The binder covered a surface made mostly of β-strands on a Phage-Barnase-EndoU-ColicinE5/D-RelE like nuclease 2 domain-containing protein. This face combined exposed hydrophobic side chains, several lysines and arginines, and a largely acidic turn. All structures and outcomes described here were computed, and none was measured.

Target sequence: MELEEPVLKILRKKYQPSSFIETHCNRYDMAFKTDKEGDAIVLVLGRKDDTGHIKGERFTRRLRQMANGRIVKEYWEHKGKAS

Starting antibody Fv: VH: EVQLVESGGGLVQPGGSLRLSCAASGFTSSNHHMNWVRQAPGKGLEWVGEIYLRNGKTTTHYAESVKGRFTISRDDSKNSLYLQMNSLKTEDTAVYYCARIIDSHDWNDDDDDDDDPWGQGTTVTVSS VL: DIVMTQTPLSLSVTPGQPASISCKSSQSFYEVLLAEELNWVLQKPGQSPQRLIYEASKRASGVPDRFSGSGSGTDFTLKISRVEAEDVGVYYCMQLDSPNTFGQGTKLEIK

The predicted pose of the binder on its target:
């Protein structure tokens, strides 16, 4: 399962470090976590149920760097269902 | 063979300063997330801080208990990292380890392997 | 900060018997700790710590296959299928997410 560009655009933004953020994109509810740099690293994407929990899919970001710290690959890896 | 060797521990009075060193060999330390971890006598492991590169920028993070007092730096020409400890407290008494710890979200292929070395530790004692 | 709670804190095992150590994260339902961020570390008596398991279930180089890790979300388990005398030490779970934190440790002893 690949993430759609509107979702990726939200995830590429810089956010408050070490934070939990809830938002939406088109028909999806989104919850994601940022690292110490303010970059999104974990996403739950789906639809909120009656309890306010998002029922959907979980994704993690992978970032590969060269020895000089230059980014050579960034992608989101599908990890299965959220709970 | 990958290896980390700490040095610079000793006895210091409260309020004093001390600088620890960690010499890396067998890999390029600037390519990895490098960490300081401490262990007070009879206690468990406590993370102190880390240093790594993100998009060519050197980044450091610290445990709340040491933030503002401790500074991690490195000298890439010596393949070494340092822990500058200021305003030392008796609670800082511990064995200090440096360690390479892989972060699955932010990693480097060039020197990457399955071996995450820890040093043998250096002892810091803060007492009157 | 994420608190990692280990149980039991001490374990006494007859050689050849299995052992199991639990590690539970304080993260909320929405702040799910991922397996990719969970390591297990062993400190044998008089030695520095060494990595046993990374990404919750992957054995580090040289670690015998009697060690296995599992779990996801907030609950993780380290199992030793047959404890040997060389397995004595303190086992720590460690999470790498924000900030890096250790469990309290589980001391494994031979009965």
């Amino acid at each position: 399962m690949e993430l759609e560009e509107p979702v990726l655009k939200i995830l590429r933004k810089k956010y408050q470090p070490s934070s939990f953020i809830e938002t939406h994109c088109n028909r999806y509810d989104m919850a994601f976590k940022t690292d110490k740099e303010g970059d999104a690293i974990v996403l739950v994407l789906g639809r909120k149920d009656d309890t306010g929990h998002i029922k959907g899919e979980r994704f993690t970001r992978r970032l590969r760097q060269m020895a000089n710290g230059r980014i050579v690959k960034e992608y989101w890896e599908h990890k299965g269902k959220a709970s | 063979e990958v290896q980390l060797v700490e040095s610079g521990g000793g006895l210091v009075q409260p309020g004093g300063s001390l600088r620890l060193s960690c010499a890396a060999s067998g890999f390029t330390s600037s390519n990895h997330h490098m960490n300081w971890v401490r262990q007070a006598p009879g206690k468990g492991l406590e993370w102190v801080g880390e240093i790594y590169l993100r998009n060519g920028k050197t980044t450091t993070h610290y445990a709340e208990s040491v933030k503002g007092r401790f500074t991690i730096s490195r000298d890439d020409s010596k393949n070494s990292l340092y822990l500058q400890m200021n305003s030392l407290k008796t609670e800082d008494t511990a064995v200090y380890y440096c360690a390479r710890i892989i972060d699955s979200h932010d990693w480097n292929d060039d020197d990457d392997d399955d071996d995450d070395p820890w040093g043998q530790g250096t002892t810091v004692t803060v007492s009157s | 900060d994420i608190v990692m709670t280990q149980t039991p804190l001490s374990l006494s095992v007859t050689p050849g018997q299995p052992a199991s150590i639990s590690c539970k994260s304080s993260q909320s339902f929405y702040e799910v700790l991922l397996a990719e961020e969970l390591n297990w570390v062993l400190q044998k008596p008089g030695q520095s710590p060494q990595r046993l398991i990374y990404e919750a279930s992957k054995r580090a180089s040289g670690v015998p296959d009697r060690f296995s890790g599992s779990g996801s979300g907030t609950d993780f388990t380290l199992k030793i299928s047959r404890v040997e005398a060389e397995d004595v030490g303190v086992y720590y779970c460690m999470q790498l997410d924000s900030p890096n934190t250790f469990g309290q440790g589980t001391k494994l002893e031979i009965k």

Residues were numbered sequentially along each chain, not by an antibody scheme. Initially, CDR-H3 paired with the target backbone at Leu63 and Gln65, CDR-H2 met the turn from Asp35 to Asp39, and CDR-L1 lay over target Phe20. Each mutant was made from the best design so far, termed the template.

The light-chain E36Y mutant was predicted to keep the binding strength of the template. The glutamate had formed a salt bridge with target Lys79, whereas the tyrosine rested against target Arg58, perhaps an even trade. The swap was not retained.

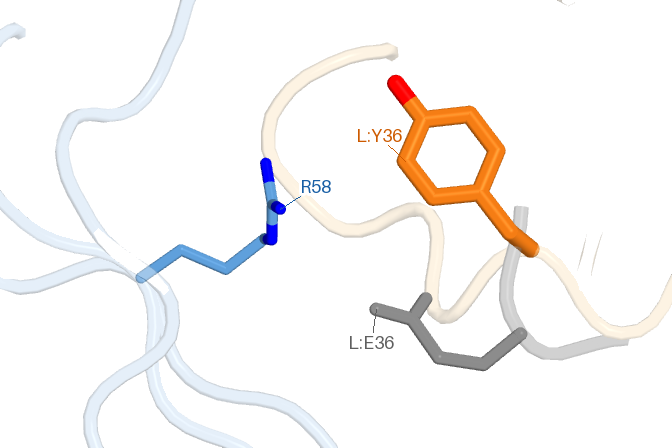
Light-chain E36Y beside target Arg58, with the old side chain gray, the new one orange and the target residue blue. The close-ups each come from a single predicted structure, whose polar contacts are dashed; only those that persist from model to model count as bonds in the text.

Heavy-chain N31M + D110M with light-chain F29L + Y30V was likely neutral for binding. Heavy-chain Met31 still touched target Ala67, and position 110 made little contact in either form. Light-chain Leu29 let go of target His53, while Val30 kept only Phe20 among the tyrosine's four target partners. The contacts did not explain why these losses were tolerated, and the template stood.

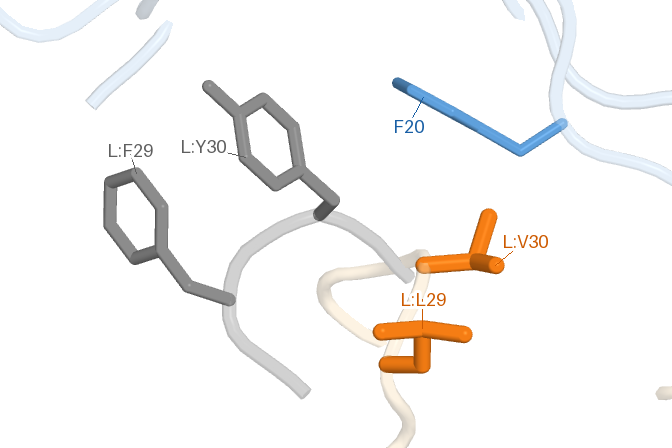
Light-chain F29L + Y30V with target Phe20.

Incorporating heavy-chain R54Y + H105M + W107Y with light-chain E31R was predicted to reduce affinity. No reliable pose emerged, so the new contacts were unknown. Removing the salt bridges from heavy-chain Arg54 to target Asp35 and Asp39 was one plausible cost, but it could not be separated from the other swaps. The set was discarded.

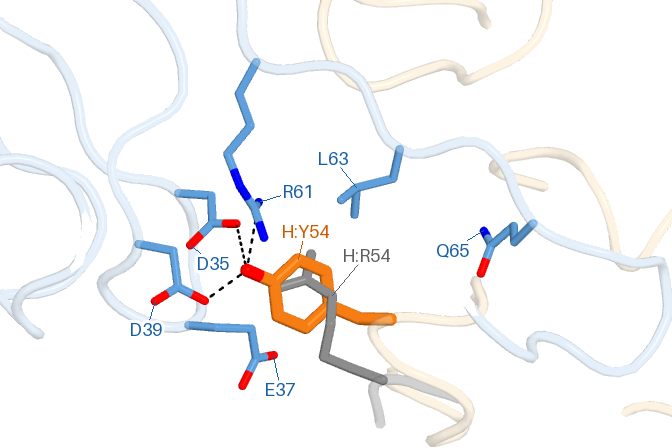
Heavy-chain R54Y with target Asp35, Glu37, Asp39 and Arg61.

With heavy-chain W107E, the modelled interaction gained strength, and this mutant became the template. The tryptophan had lain against target Arg62 and Arg64. The glutamate kept the backbone pairing with target Leu63 and added a salt bridge to Arg64 and a hydrogen bond to Tyr75. Nearby, heavy-chain Asp110 gained a bridge to target Arg62 as heavy-chain Asp109 lost its own to Arg64. An acid appeared to suit this basic stretch, at least in this background.

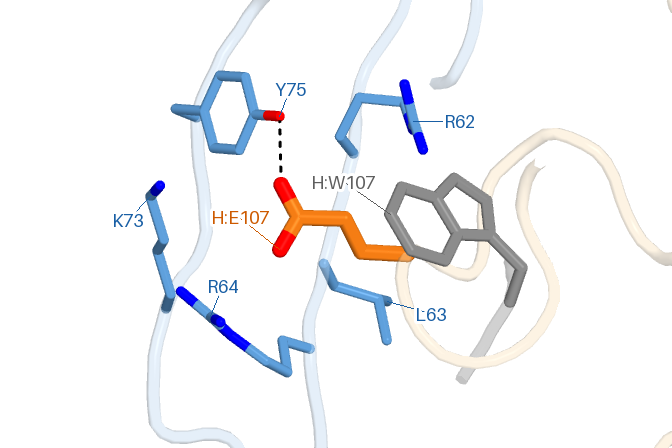
Heavy-chain W107E with target Arg62, Leu63, Arg64 and Tyr75.

Heavy-chain Y52R + H105Y with light-chain D97Y was likely beneficial for binding, and all three swaps were carried forward. Heavy-chain Arg52 replaced a hydrogen bond to target Glu37 with a salt bridge, despite approaching the like-charged Lys36. Heavy-chain Tyr105 added target Val42 to the histidine's contacts with Ile41 and Thr60. Light-chain Tyr97 gave up a salt bridge to target Lys33 but spread across Ser18, Phe20, Lys33, Thr34 and Ile41, hydrogen-bonding to the target backbone. Both charge pairing and broader packing may have contributed.

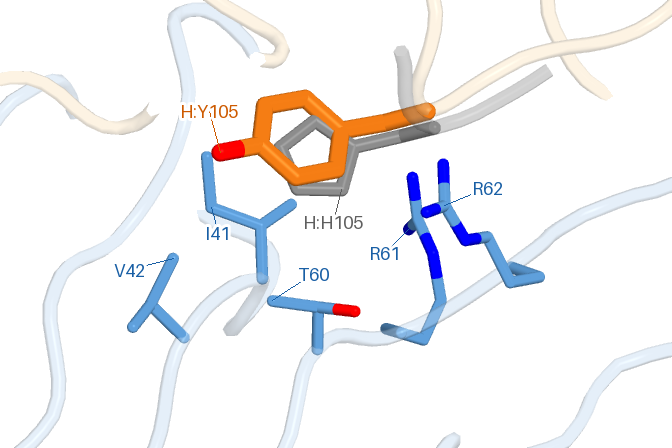
Heavy-chain H105Y with target Ile41, Val42 and Thr60.

Light-chain E37Y was expected to reduce affinity and was set aside. A salt bridge to target Lys33 gave way to ring contact with target Ile41. Although other contacts also rearranged, this single swap suggested that pairing with the lysine was worth more than the added hydrophobic surface.

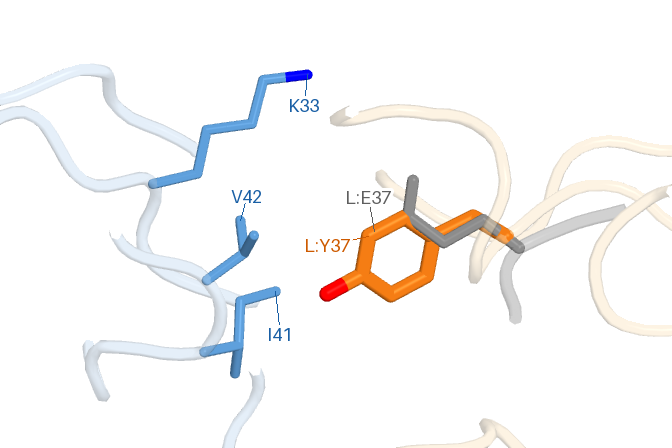
Light-chain E37Y with target Lys33, Ile41 and Val42.

The heavy-chain N55I + T59R mutant lost much of its predicted strength against the template. Asn55 had made backbone hydrogen bonds to target Gln65 and Gly69, whereas the isoleucine lay against target Ile71, Lys73 and Glu74 in a shifted pose. Heavy-chain Arg59 turned a hydrogen bond to target Glu37 into a salt bridge, which apparently could not offset the disturbance. Neither swap was kept.

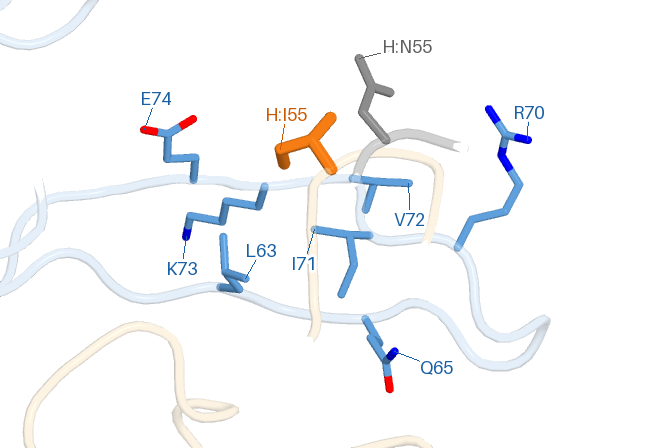
Heavy-chain N55I with target Gln65, Ile71, Lys73 and Glu74.

Heavy-chain E50Y + T59N with light-chain E31F + E36D was predicted to be highly detrimental to binding. Heavy-chain Tyr50 touched target Lys36 without the former salt bridge, and Asn59 touched target Glu37 without the former hydrogen bond. In the light chain, position 31 moved from target Phe20 to His53, and the shorter Asp36 paired with target Arg58 instead of Arg62 and Lys79. The whole pose shifted, no single cause could be assigned, and the mutant was dropped.

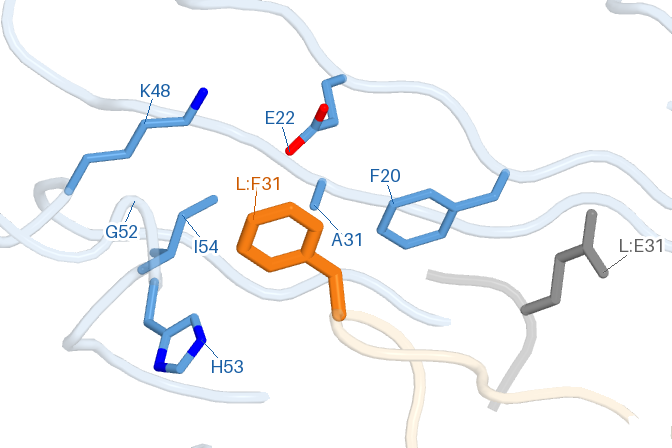
Light-chain E31F with target Phe20, Glu22 and His53.

Incorporating heavy-chain N55S + N108S with light-chain Y97R lowered the computed affinity, leaving the template unchanged. Heavy-chain Ser55 lost contact with target Gly69 and Ile71, while position 108 stayed peripheral. Light-chain Arg97 only grazed the patch the tyrosine had covered, possibly because a positive charge was unwelcome beside target Lys33 and Lys36.

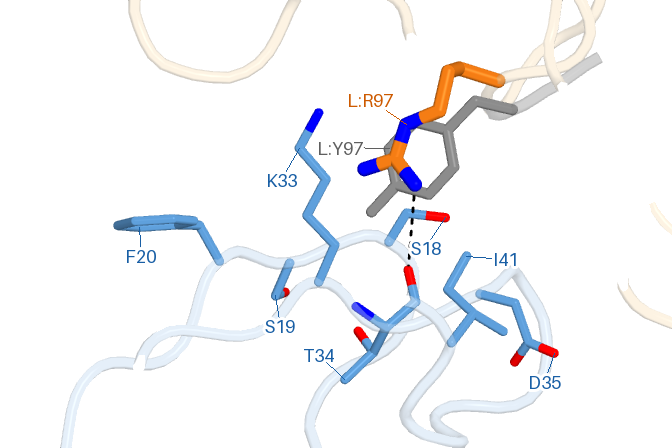
Light-chain Y97R with target Ser18, Phe20, Lys33 and Thr34.

The modelled interaction grew stronger with heavy-chain D106I + D109E, and both swaps entered the template. Ile106 exchanged a salt bridge to target Arg61 for packing against target Gln65. Glu109 preserved the aspartate's bridge to target Arg64 and backbone bond to Gln65, and also lay along Arg64 and Met66. Closer packing on this strand may have explained the gain, although neither swap was tested alone.

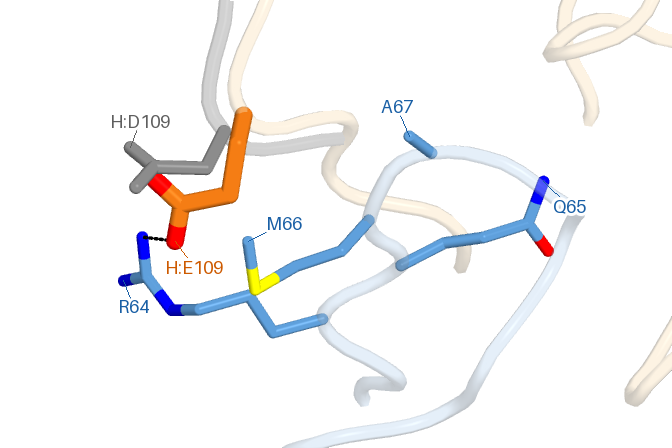
Heavy-chain D109E with target Arg64, Gln65, Met66 and Ala67.

Heavy-chain N31S with light-chain L33Y + Y97D was likely neutral for binding and was not adopted. Heavy-chain Ser31 lost a hydrogen bond to target Asn68, and light-chain Tyr33 kept target Lys33 and Val42 but not Phe20 or Phe32. Light-chain Asp97 recovered its original salt bridge to target Lys33, which may have compensated for the missing ring.

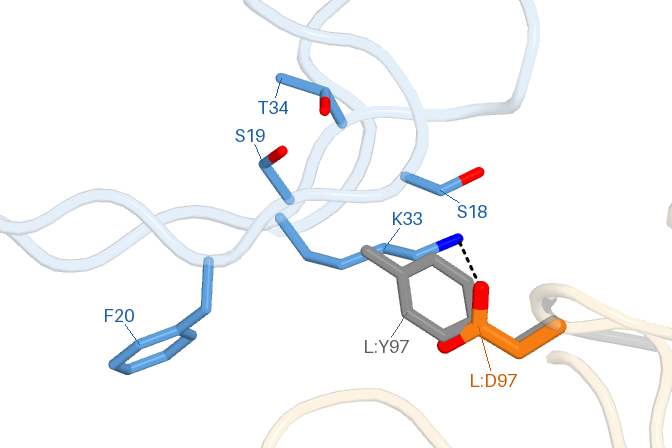
Light-chain Y97D with target Ser18, Phe20, Lys33 and Thr34.

Introducing heavy-chain E50D + R54E + N55I with light-chain Y30T was predicted to reduce affinity sharply. The mutant could not be placed with confidence and was rejected. In the template, heavy-chain Arg54 had bridged target Asp35, Glu37 and Asp39, so a glutamate there would probably have been repelled. The accompanying swaps also altered contact residues and may have shared the blame.

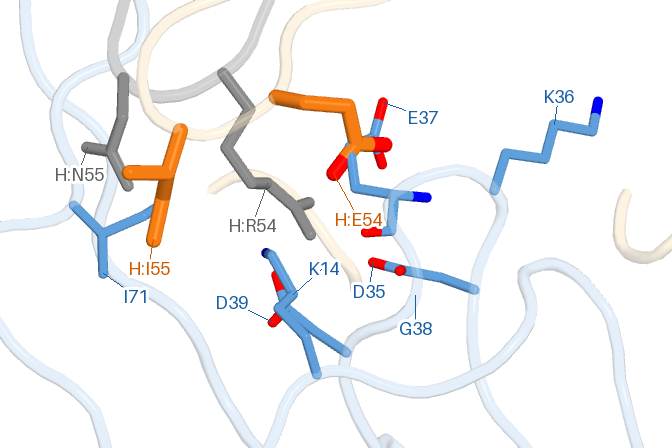
Heavy-chain R54E + N55I laid onto the template's pose, with target Asp35, Glu37, Asp39 and Ile71.

With heavy-chain S104L + N108D and light-chain S28I, the computed interaction was far weaker than that of the template, which was retained. Heavy-chain Leu104 kept the backbone bond to target Arg62, Asp108 lost the asparagine's hydrogen bond to target Gln65, and light-chain position 28 stayed out of steady contact. Heavy-chain Asn31 also lost hydrogen bonds, but these changes hardly explained so large a decline.

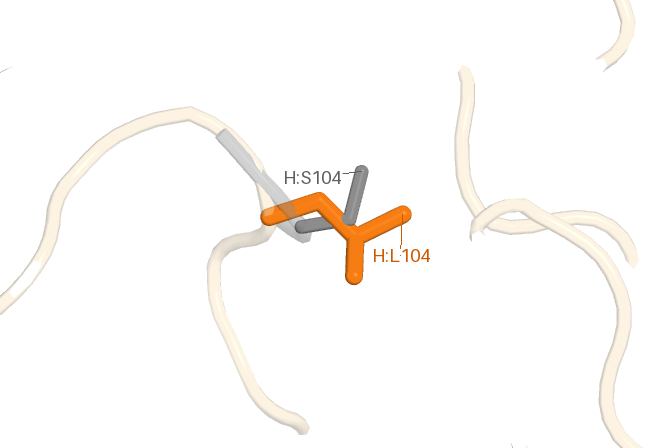
Heavy-chain S104L, with no target residue near enough to be drawn.

Light-chain E36Y, tried on the current template, was again likely neutral for binding and was not kept. Here the glutamate had bridged target Arg58, Arg62 and Lys79. The tyrosine instead covered target Ile41, Val42 and Thr60 and hydrogen-bonded to the Arg61 backbone, suggesting that this position could use either the basic or the hydrophobic surface.

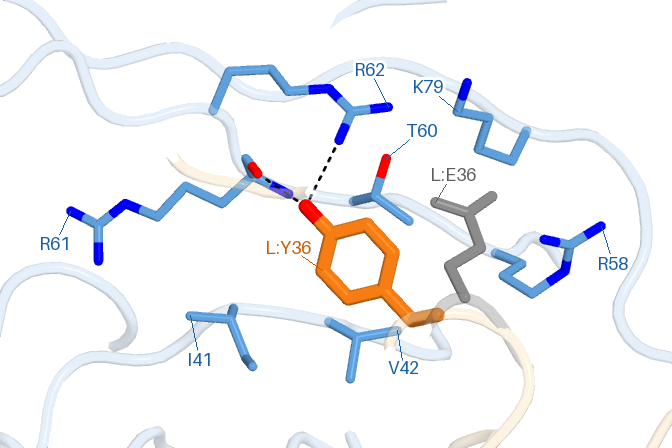
Light-chain E36Y with target Ile41, Val42, Arg58, Thr60, Arg61, Arg62 and Lys79.

Incorporating heavy-chain E107W with light-chain Y30F + Y97D was not expected to alter affinity, and the template stood. Heavy-chain Trp107 kept the backbone pairing and leaned on target Arg64 but lost the bond to Tyr75. Light-chain Phe30 traded a hydrogen bond to target Glu22 for contact with Phe20 and Val44, and light-chain Asp97 again bridged target Lys33. These swaps may have masked the reversal of W107E, or the glutamate may have mattered less in this background.

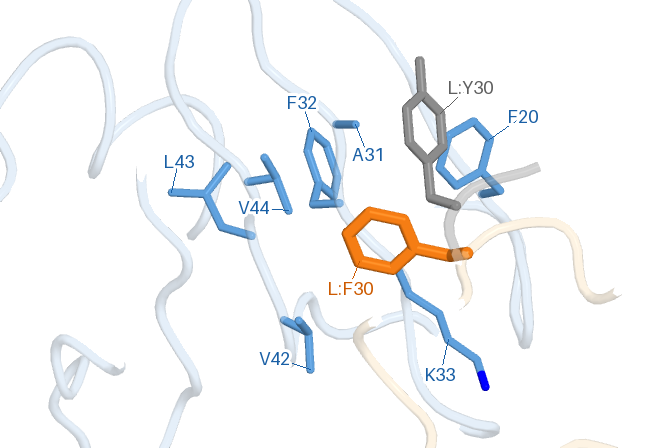
Light-chain Y30F with target Phe20, Ala31 and Val44.

The mutant combining heavy-chain S29F + L53N with light-chain V32F + L96I gained predicted strength and became the template. Light-chain Val32 had only brushed target Val44 and Arg58, whereas the phenylalanine settled against both, as well as Phe20 and Val42. Light-chain Ile96 gained a backbone hydrogen bond to target Lys36. In the heavy chain, Phe29 made no steady contact and Asn53 drew back from target Asn68 and Gly69, while Ser30 newly engaged Asn68. Fuller coverage of the hydrophobic patch was a plausible contributor, though it was not isolated.

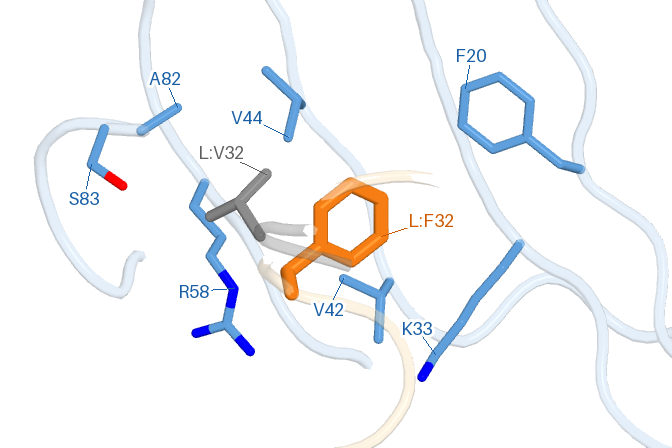
Light-chain V32F with target Phe20, Val42, Val44 and Arg58.

This design was the best overall, carrying heavy-chain S29F + Y52R + L53N + H105Y + D106I + W107E + D109E and light-chain V32F + L96I + D97Y. It was predicted to bind far better than the starting Fv, with moderate confidence in the modelled interface.

Final sequence: VH: EVQLVESGGGLVQPGGSLRLSCAASGFTFSNHHMNWVRQAPGKGLEWVGEIRNRNGKTTTHYAESVKGRFTISRDDSKNSLYLQMNSLKTEDTAVYYCARIIDSYIENEDDDDDDDPWGQGTTVTVSS VL: DIVMTQTPLSLSVTPGQPASISCKSSQSFYEFLLAEELNWVLQKPGQSPQRLIYEASKRASGVPDRFSGSGSGTDFTLKISRVEAEDVGVYYCMQIYSPNTFGQGTKLEIK

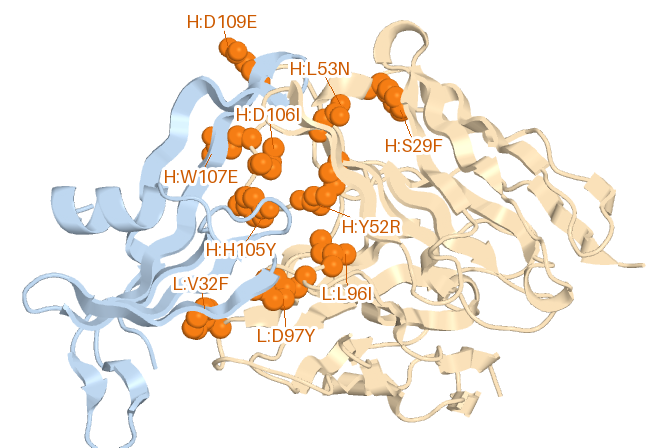
The final complex, with the target pale blue, the binder pale orange and side chains differing from the start as orange spheres.

Taken together, the predictions favored a CDR-H3 that paired with the target backbone at Leu63 and Gln65, with tyrosine and isoleucine packing from heavy-chain positions 105 and 106 and glutamates at 107 and 109 facing target Arg62 and Arg64. Only Glu107 was shown to help alone, and its reversal was tolerated alongside other swaps. At the target's charged turn, they favored heavy-chain Arg52 and Arg54 against the acids and heavy-chain Glu50 against Lys36, with heavy-chain Asn55 holding the backbone at target Gly69. In the light chain, the preferred arrangement placed Glu37 against target Lys33 and aromatic rings, including Phe32, over target Phe20, Val42 and Val44. Light-chain position 36 accepted glutamate or tyrosine, and position 97 tyrosine or, in combination, aspartate.

The clearest swap to avoid was light-chain E37Y. The predictions also disfavored every mutant that replaced heavy-chain Glu50, Arg54, Asn55, Thr59, Ser104 or Asn108, replaced light-chain Glu31, or put arginine at light-chain position 97, although these swaps were only ever examined in combination.